# A minibinder at the surface of a DUF4440 domain

The starting design is an 81-residue minibinder that lays its N-terminal loop, first strand and first helix against a DUF4440 domain-containing protein. All structures and binding outcomes here are computed predictions, and none comes from an assay.

Target sequence: MSCRKALEQYIQATNTHEFENVKALLDPGAVYWFSDQTCSGFEEIQRYFENAWKQIENEVYSAGHVSWITETDEQAVCLYTYEWKGLYRGEPVQGAGRATNVFVKDESGRWKLKHEHLSSLPKR

Starting design: HGYDLFEFSDEIGGFSVLISPGPDPPEGEQEMMFDFLDKVFDIRKEAKKEAKSAEEQKKLFKERAEKYRKENAPNIDLVVN

In silico complex, binder last:
Amino acid sequence: MSCRKALEQYIQATNTHEFENVKALLDPGAVYWFSDQTCSGFEEIQRYFENAWKQIENEVYSAGHVSWITETDEQAVCLYTYEWKGLYRGEPVQGAGRATNVFVKDESGRWKLKHEHLSSLPKR
Amino acid sequence: HGYDLFEFSDEIGGFSVLISPGPDPPEGEQEMMFDFLDKVFDIRKEAKKEAKSAEEQKKLFKERAEKYRKENAPNIDLVVN
């Protein structure tokens, strides 16, 4: 399976709002740099995602302007803009930012997300 | 799953919330952001009950939300539109 399909599967998994689907695509040593915290390993990452899904109902997360800056047989790195839309206390809300994703292959040759770094859009 | 920027709007206007990232962001602050948002939406709801025009509601909301932000969440930027 290509790393480009790995990103697509990851985005789809997050939109199921079921952490087991996301966990299946994470490296066990995965680290997230969210703007407001660092989450390392399944327990911390799960807590972050599940709290966010509780707060933002029906969230849909998407990636645009995807650029693969490294693609090897064992490692891949992409950059993208993200957008999400959902409901907060029943009201339509949205957000946006930038992401860097690092994918590595596991022992079975499947692509797993090893690192995600989220940051703000450029100011202006 | 990135909440640096949160945007809301409706018929009387809206607001945006942006986390002001520092070189060492506080660990575990997602709860603070959603607690902030929850309070801001409460303030907006109360302003809509207390004032009769959209302009008065917006002004009252802005004044109260900025006071709350300054006192409780100085690392969060709030823009009322």

In the binder's opening loop, His1 and Tyr3 nestle among aromatic target residues. The strand that follows pairs its backbone with target Gln94, while the helix runs from target Tyr48 and Gln55 across to Tyr88 and Arg89. Each variant is made from the best design so far, the incumbent, and judged against it.

## The N-terminal loop and the first helix

The first variant combines H1V and F41S. Binder His1 rests against target Thr14, Phe49 and Tyr61 and hydrogen-bonds to Glu116, while binder Phe41 covers target Tyr88, Arg89 and Glu91. Against the incumbent, the pair is predicted to make a far poorer binder. No reliable bound structure emerges, so contacts cannot explain the loss.

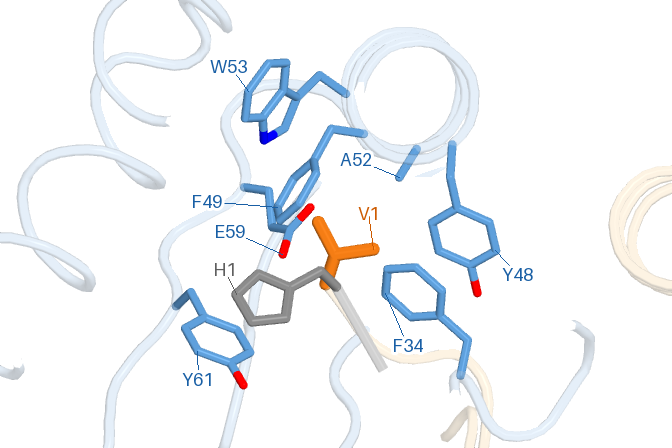
H1V near target Phe49 and Tyr61, with the old side chain gray, the new one orange and target residues blue. Here and below, any dashes link polar atoms that lie close in one sampled model; the text counts only contacts that most of the models share.

H1N changes the same histidine, together with D4E, where the aspartate hydrogen-bonds to target Ser35 and Ser120. As a result, predicted affinity is lost. Binder Glu4 still reaches both serines, but Asn1 touches only target Glu59 and Tyr61. An amide may fill this pocket less well than a ring, though neither substitution is tested alone.

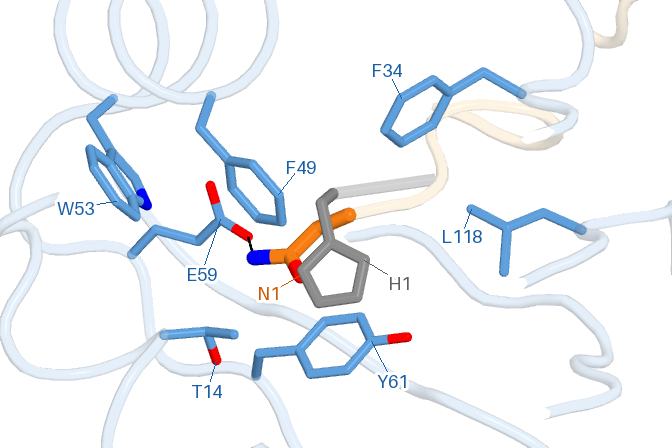
H1N beside target Thr14, Phe49, Glu59 and Tyr61.

F41M replaces the ring lying over target Tyr88, Arg89 and Glu91, and K45D replaces a lysine with no lasting target contact. Modelled binding afterward is stronger, and this variant becomes the incumbent. Binder Met41 lies against target Tyr88 and Arg89, and binder Asp45 forms a salt bridge with that arginine, despite the nearby negative charge of target Glu91. Better charge pairing is a plausible reason, but the methionine may contribute too.

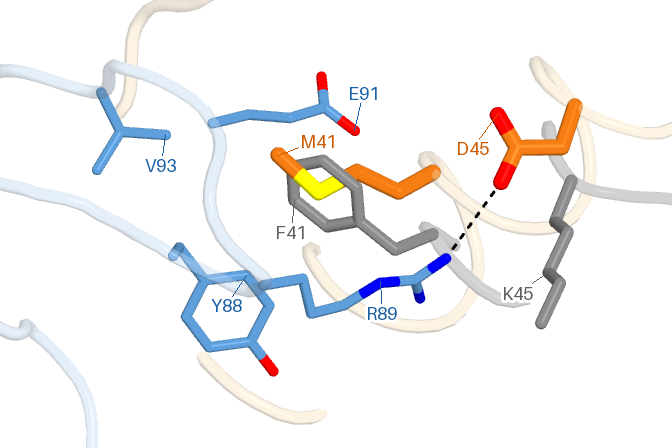
F41M and K45D with target Tyr88, Arg89 and Glu91.

## The helix face at target Gln55 and Tyr88

Next come F34L and L37F. Binder Phe34 spans target Ala52, Gln55, Ile56 and Tyr88, and binder Leu37 leans on the same tyrosine. Edited this way, the binder is expected to bind far less strongly. Its Leu34 keeps only target Gln55 and Tyr88, while its Phe37 meets target Tyr88 and Val93. A ring one turn along apparently cannot stand in for the one removed.

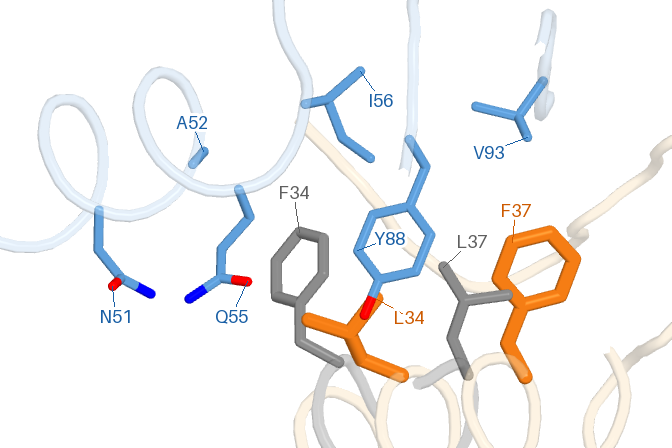
F34L and L37F among target Gln55, Ile56, Tyr88 and Val93.

M41V alone replaces the methionine resting on target Tyr88 and Arg89. It is predicted to leave a much poorer binder than the incumbent. The valine touches only the arginine. This position probably needs the reach that methionine and phenylalanine share, and a beta-branched residue also tends to suit a helix poorly.

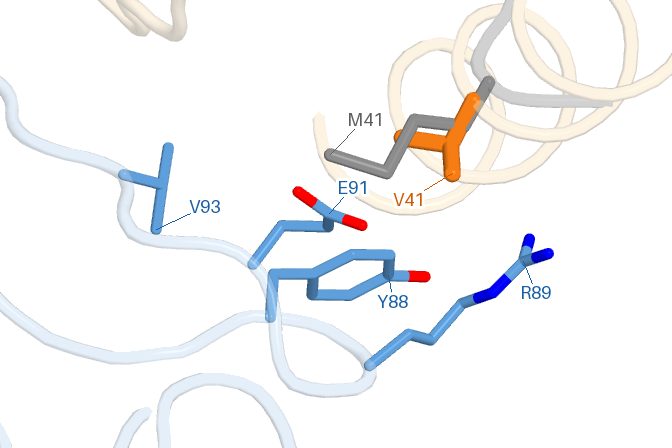
M41V opposite target Tyr88 and Arg89.

F34N puts an amide in place of the ring that spans target Ala52, Gln55, Ile56 and Tyr88. Computed affinity falls as a result. Binder Asn34 makes only a hydrogen bond to target Gln55, which seems not to repay the lost nonpolar packing.

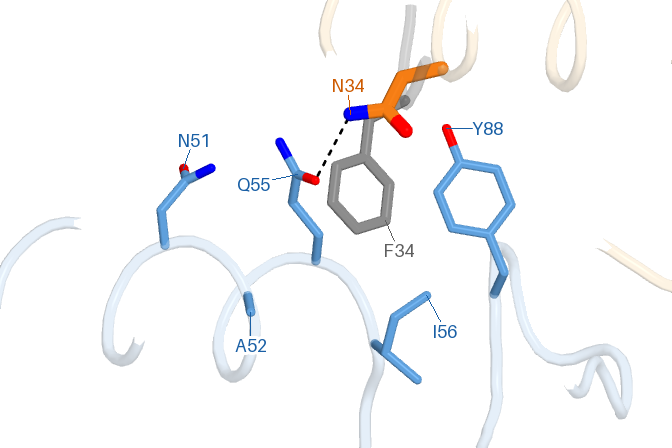
F34N near target Ala52, Gln55, Ile56 and Tyr88.

## The loop, the strands and their neighbors

D4N removes the charge from an aspartate that hydrogen-bonds to target Ser35. Predicted binding afterward is about the same, and the incumbent stays. Binder Asn4 keeps the hydrogen bond, suggesting that this contact does not need a charge.

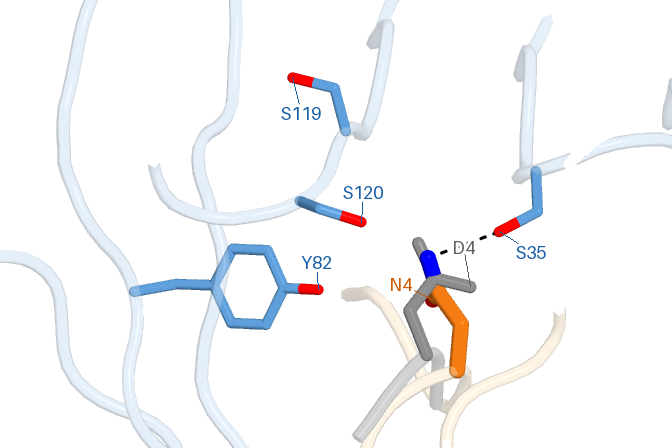
D4N beside target Ser35, Tyr82 and Ser120.

F6H alters a ring that sits on target Trp84, and F34M alters the one between target Ile56 and Tyr88. With both, the binder is expected to bind far less strongly. It shifts on the surface, its His6 now meeting target Leu121 and its Met34 only target Tyr88. The two phenylalanines may help hold the binder in register, but their shares cannot be separated.

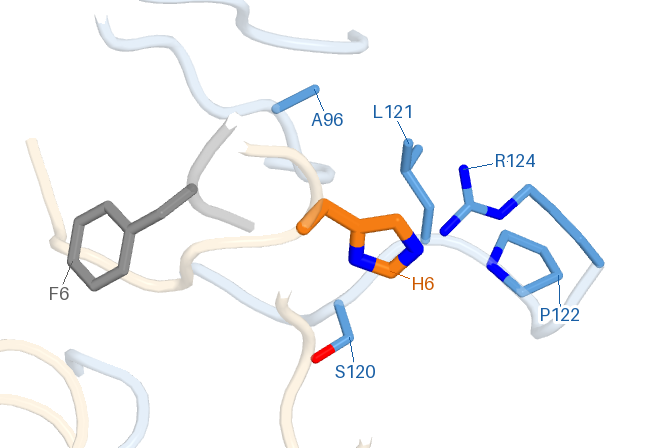
F6H near target Ala96 and Leu121, with the old binder laid onto the new pose.

E7N comes with D77Y. Binder Glu7 bonds to target Gln94 through both backbone and side chain, and binder Asp77, on the third strand, pairs with target Lys123. The substitutions are predicted to leave an essentially unchanged binder, and they are not kept. Binder Asn7 retains the backbone pairing, while Tyr77 finds no stable partner. The lost side-chain contacts appear dispensable here.

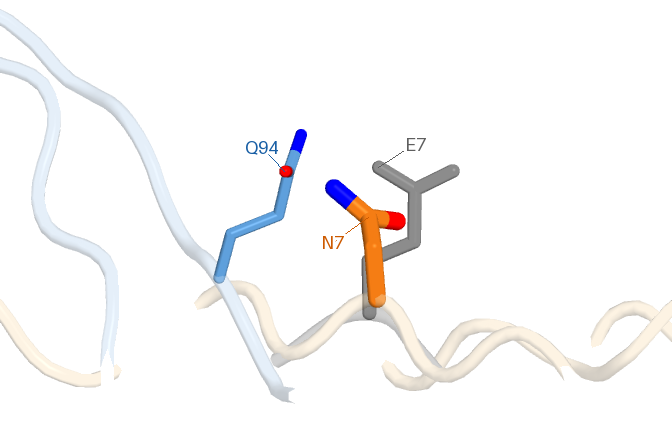
E7N alongside target Gln94.

Y3R replaces a tyrosine that lies against target Tyr48, Ala52 and Trp84 and hydrogen-bonds to Glu59, and D42I replaces an aspartate paired with target Arg89. Much predicted affinity is lost as a result. Binder Arg3 makes only a salt bridge to target Glu59, and binder Ile42 has no persistent contact. The new charge pair probably cannot offset losing both the aromatic packing and the old salt bridge.

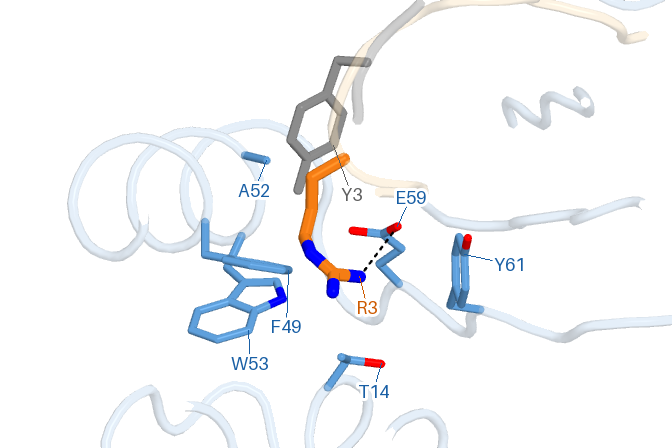
Y3R near target Ala52, Glu59 and Tyr61, with the old binder laid onto the new pose.

D38S changes a helix residue that hydrogen-bonds to target Tyr88 and forms a salt bridge with Arg89. Modelled binding is about the same, so the incumbent stands. Binder Ser38 still touches the tyrosine and hydrogen-bonds to the arginine, which may be all this position requires.

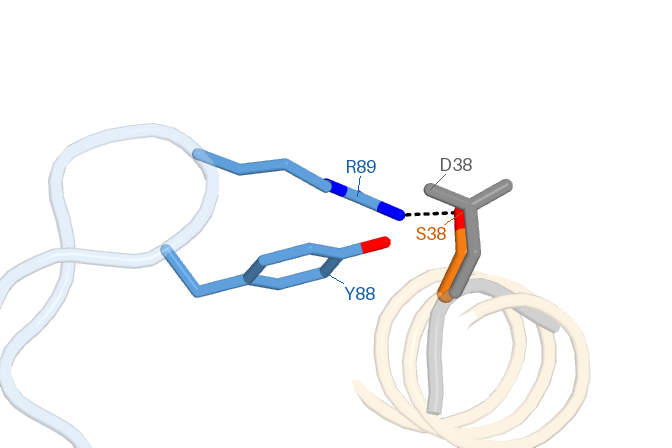
D38S with target Tyr88 and Arg89.

F6R and D45R replace the ring on target Trp84 and an aspartate paired with target Arg89. So edited, the binder is expected to bind far more weakly. It adopts a different pose, in which neither new arginine holds on to the target. Lost packing and repulsion from target Arg89 are both plausible causes.

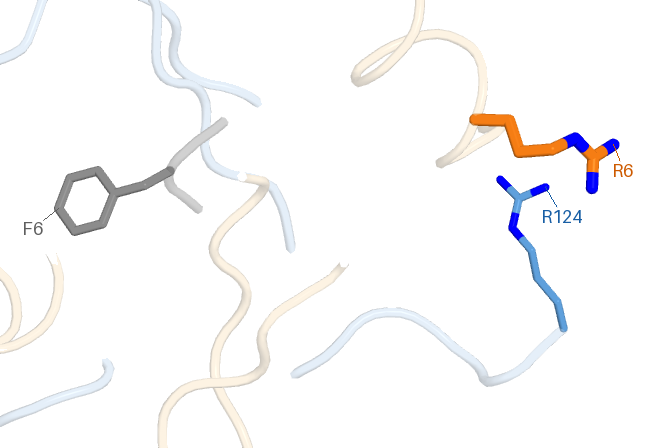
F6R near target Arg124, with the old binder laid onto the new pose.

## The start of the helix at target Asp36

G28Y and E29R lie where a loop enters the helix. Binder Gly28 grazes target Asp36, while binder Glu29 hydrogen-bonds to it but brings a like charge close. The pair is predicted to make a better binder and becomes the incumbent. Binder Tyr28 has no settled contact, and Arg29 only brushes the target aspartate. Relief of repulsion may explain the gain, as may a stiffer loop without glycine.

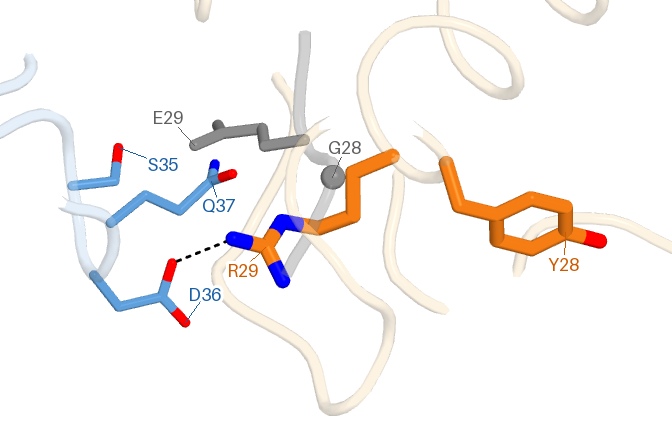
G28Y and E29R beside target Ser35, Asp36 and Gln37.

R29F then replaces the arginine that brushes target Asp36. Predicted affinity is gained, and the substitution is carried forward. Binder Phe29 lies against target Ser35 and Asp36, and the backbones of binder Tyr28 and Phe29 both hydrogen-bond to that aspartate. Close packing seems to serve this target loop better than a loosely placed opposite charge.

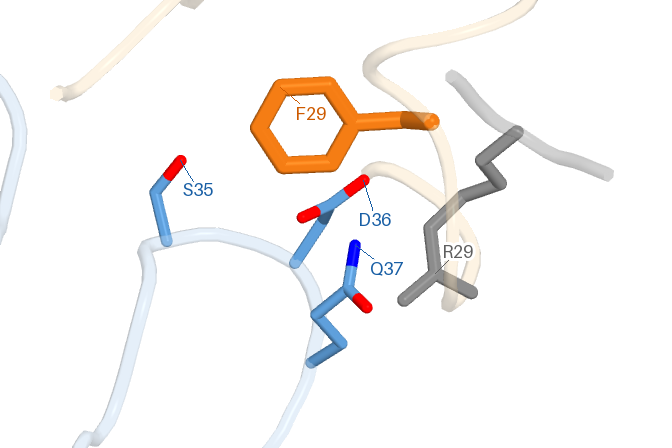
R29F beside target Ser35, Asp36 and Gln37.

F29G removes that ring from target Ser35 and Asp36, while F34E replaces the ring on target Gln55, Ile56 and Tyr88. Computed binding afterward is far weaker. Binder Gly29 hardly reaches the target, and binder Glu34 engages only target Gln55. Losing two packing surfaces at once is the likely cause.

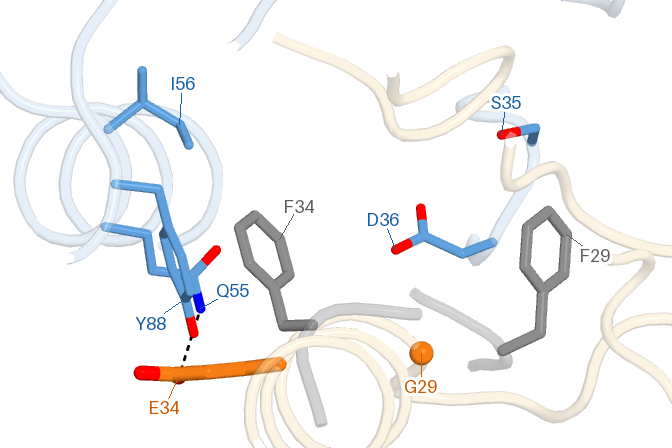
F29G and F34E with target Ser35, Asp36, Gln55, Ile56 and Tyr88.

## The edges and the N-terminal pocket

G22I changes a loop glycine that skims target Lys123, and D45E lengthens an aspartate paired with target Arg89. With these substitutions, the binder is expected to bind less strongly. Its Ile22 makes no lasting contact, and its Glu45 loses the salt bridge while staying near target Glu91. The longer acid may keep the repulsion without the attraction, or the loop may need its glycine.

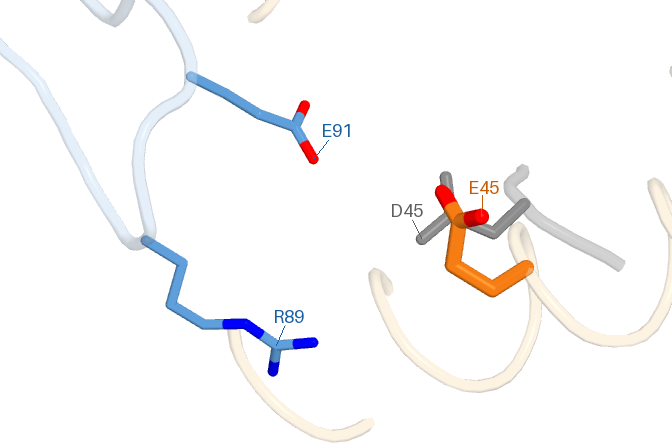
D45E near target Arg89 and Glu91.

E7S and D77W revisit the binder residues that contact target Gln94 and Lys123. Against the incumbent, they are predicted to leave a poorer binder. Its Ser7 keeps the backbone pairing, and its Trp77 has no stable partner. E7N with D77Y gives up the same contacts at no apparent cost, so those contacts do not explain this result.

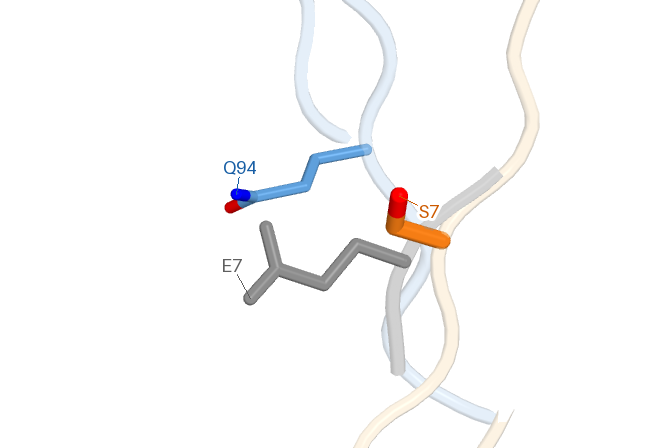
E7S alongside target Gln94.

H1I replaces the histidine held among target Tyr10, Thr14, Phe49, Tyr61 and Glu116, and F34T replaces the ring on target Gln55, Ile56 and Tyr88. Modelled affinity is lost as a result. The binder shifts, with its Ile1 moving to target Gln55 and Ile56 and its Thr34 making only glancing contact. Giving up both anchors probably unseats it.

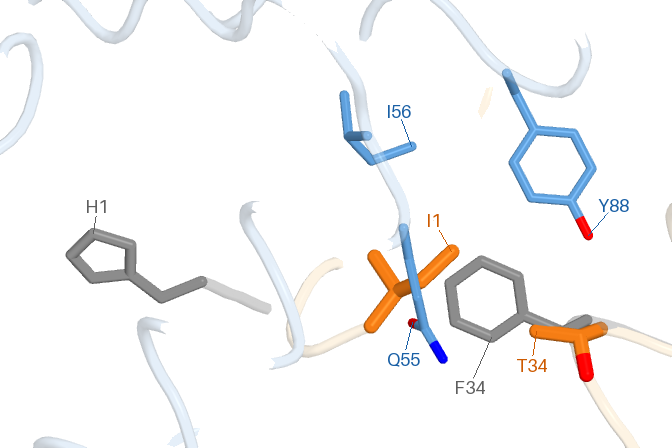
H1I and F34T near target Gln55, Ile56 and Tyr88, with the old binder laid onto the new pose.

## The whole interface

The best design is the incumbent established by R29F. It differs from the start by G28Y, E29F, F41M and K45D, and it is predicted to bind far more strongly, through a confidently modelled interface.

Final design: HGYDLFEFSDEIGGFSVLISPGPDPPEYFQEMMFDFLDKVMDIRDEAKKEAKSAEEQKKLFKERAEKYRKENAPNIDLVVN

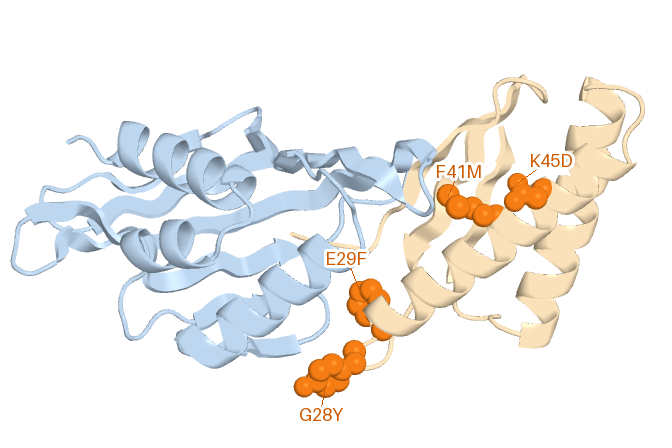
The final complex, with the target pale blue, the binder pale orange and the side chains that differ from the start as orange spheres.

At the binder's N-terminus, the predictions favor rings: His1 in the pocket by target Phe49 and Tyr61, Tyr3 against target Glu59 and Trp84, and Phe6 on target Trp84 and Val93. Every variant that replaces one fares worse, although each also carries a second substitution.

Single substitutions give firmer evidence along the helix. The predictions prefer phenylalanine at binder position 29, against target Ser35 and Asp36, and at binder position 34, against target Gln55, Ile56 and Tyr88. Binder position 41 does best with a nonpolar side chain, such as methionine, long enough to reach target Tyr88. Aspartates at binder positions 38, 42 and 45 complement target Arg89, though not every charge is needed: the binder tolerates serine at 38, as it does asparagine at 4.

The changes to avoid, on these predictions, are trading the anchoring rings for smaller or charged side chains, shortening binder residue 41, and probably placing like charges opposite target Asp36 or Arg89.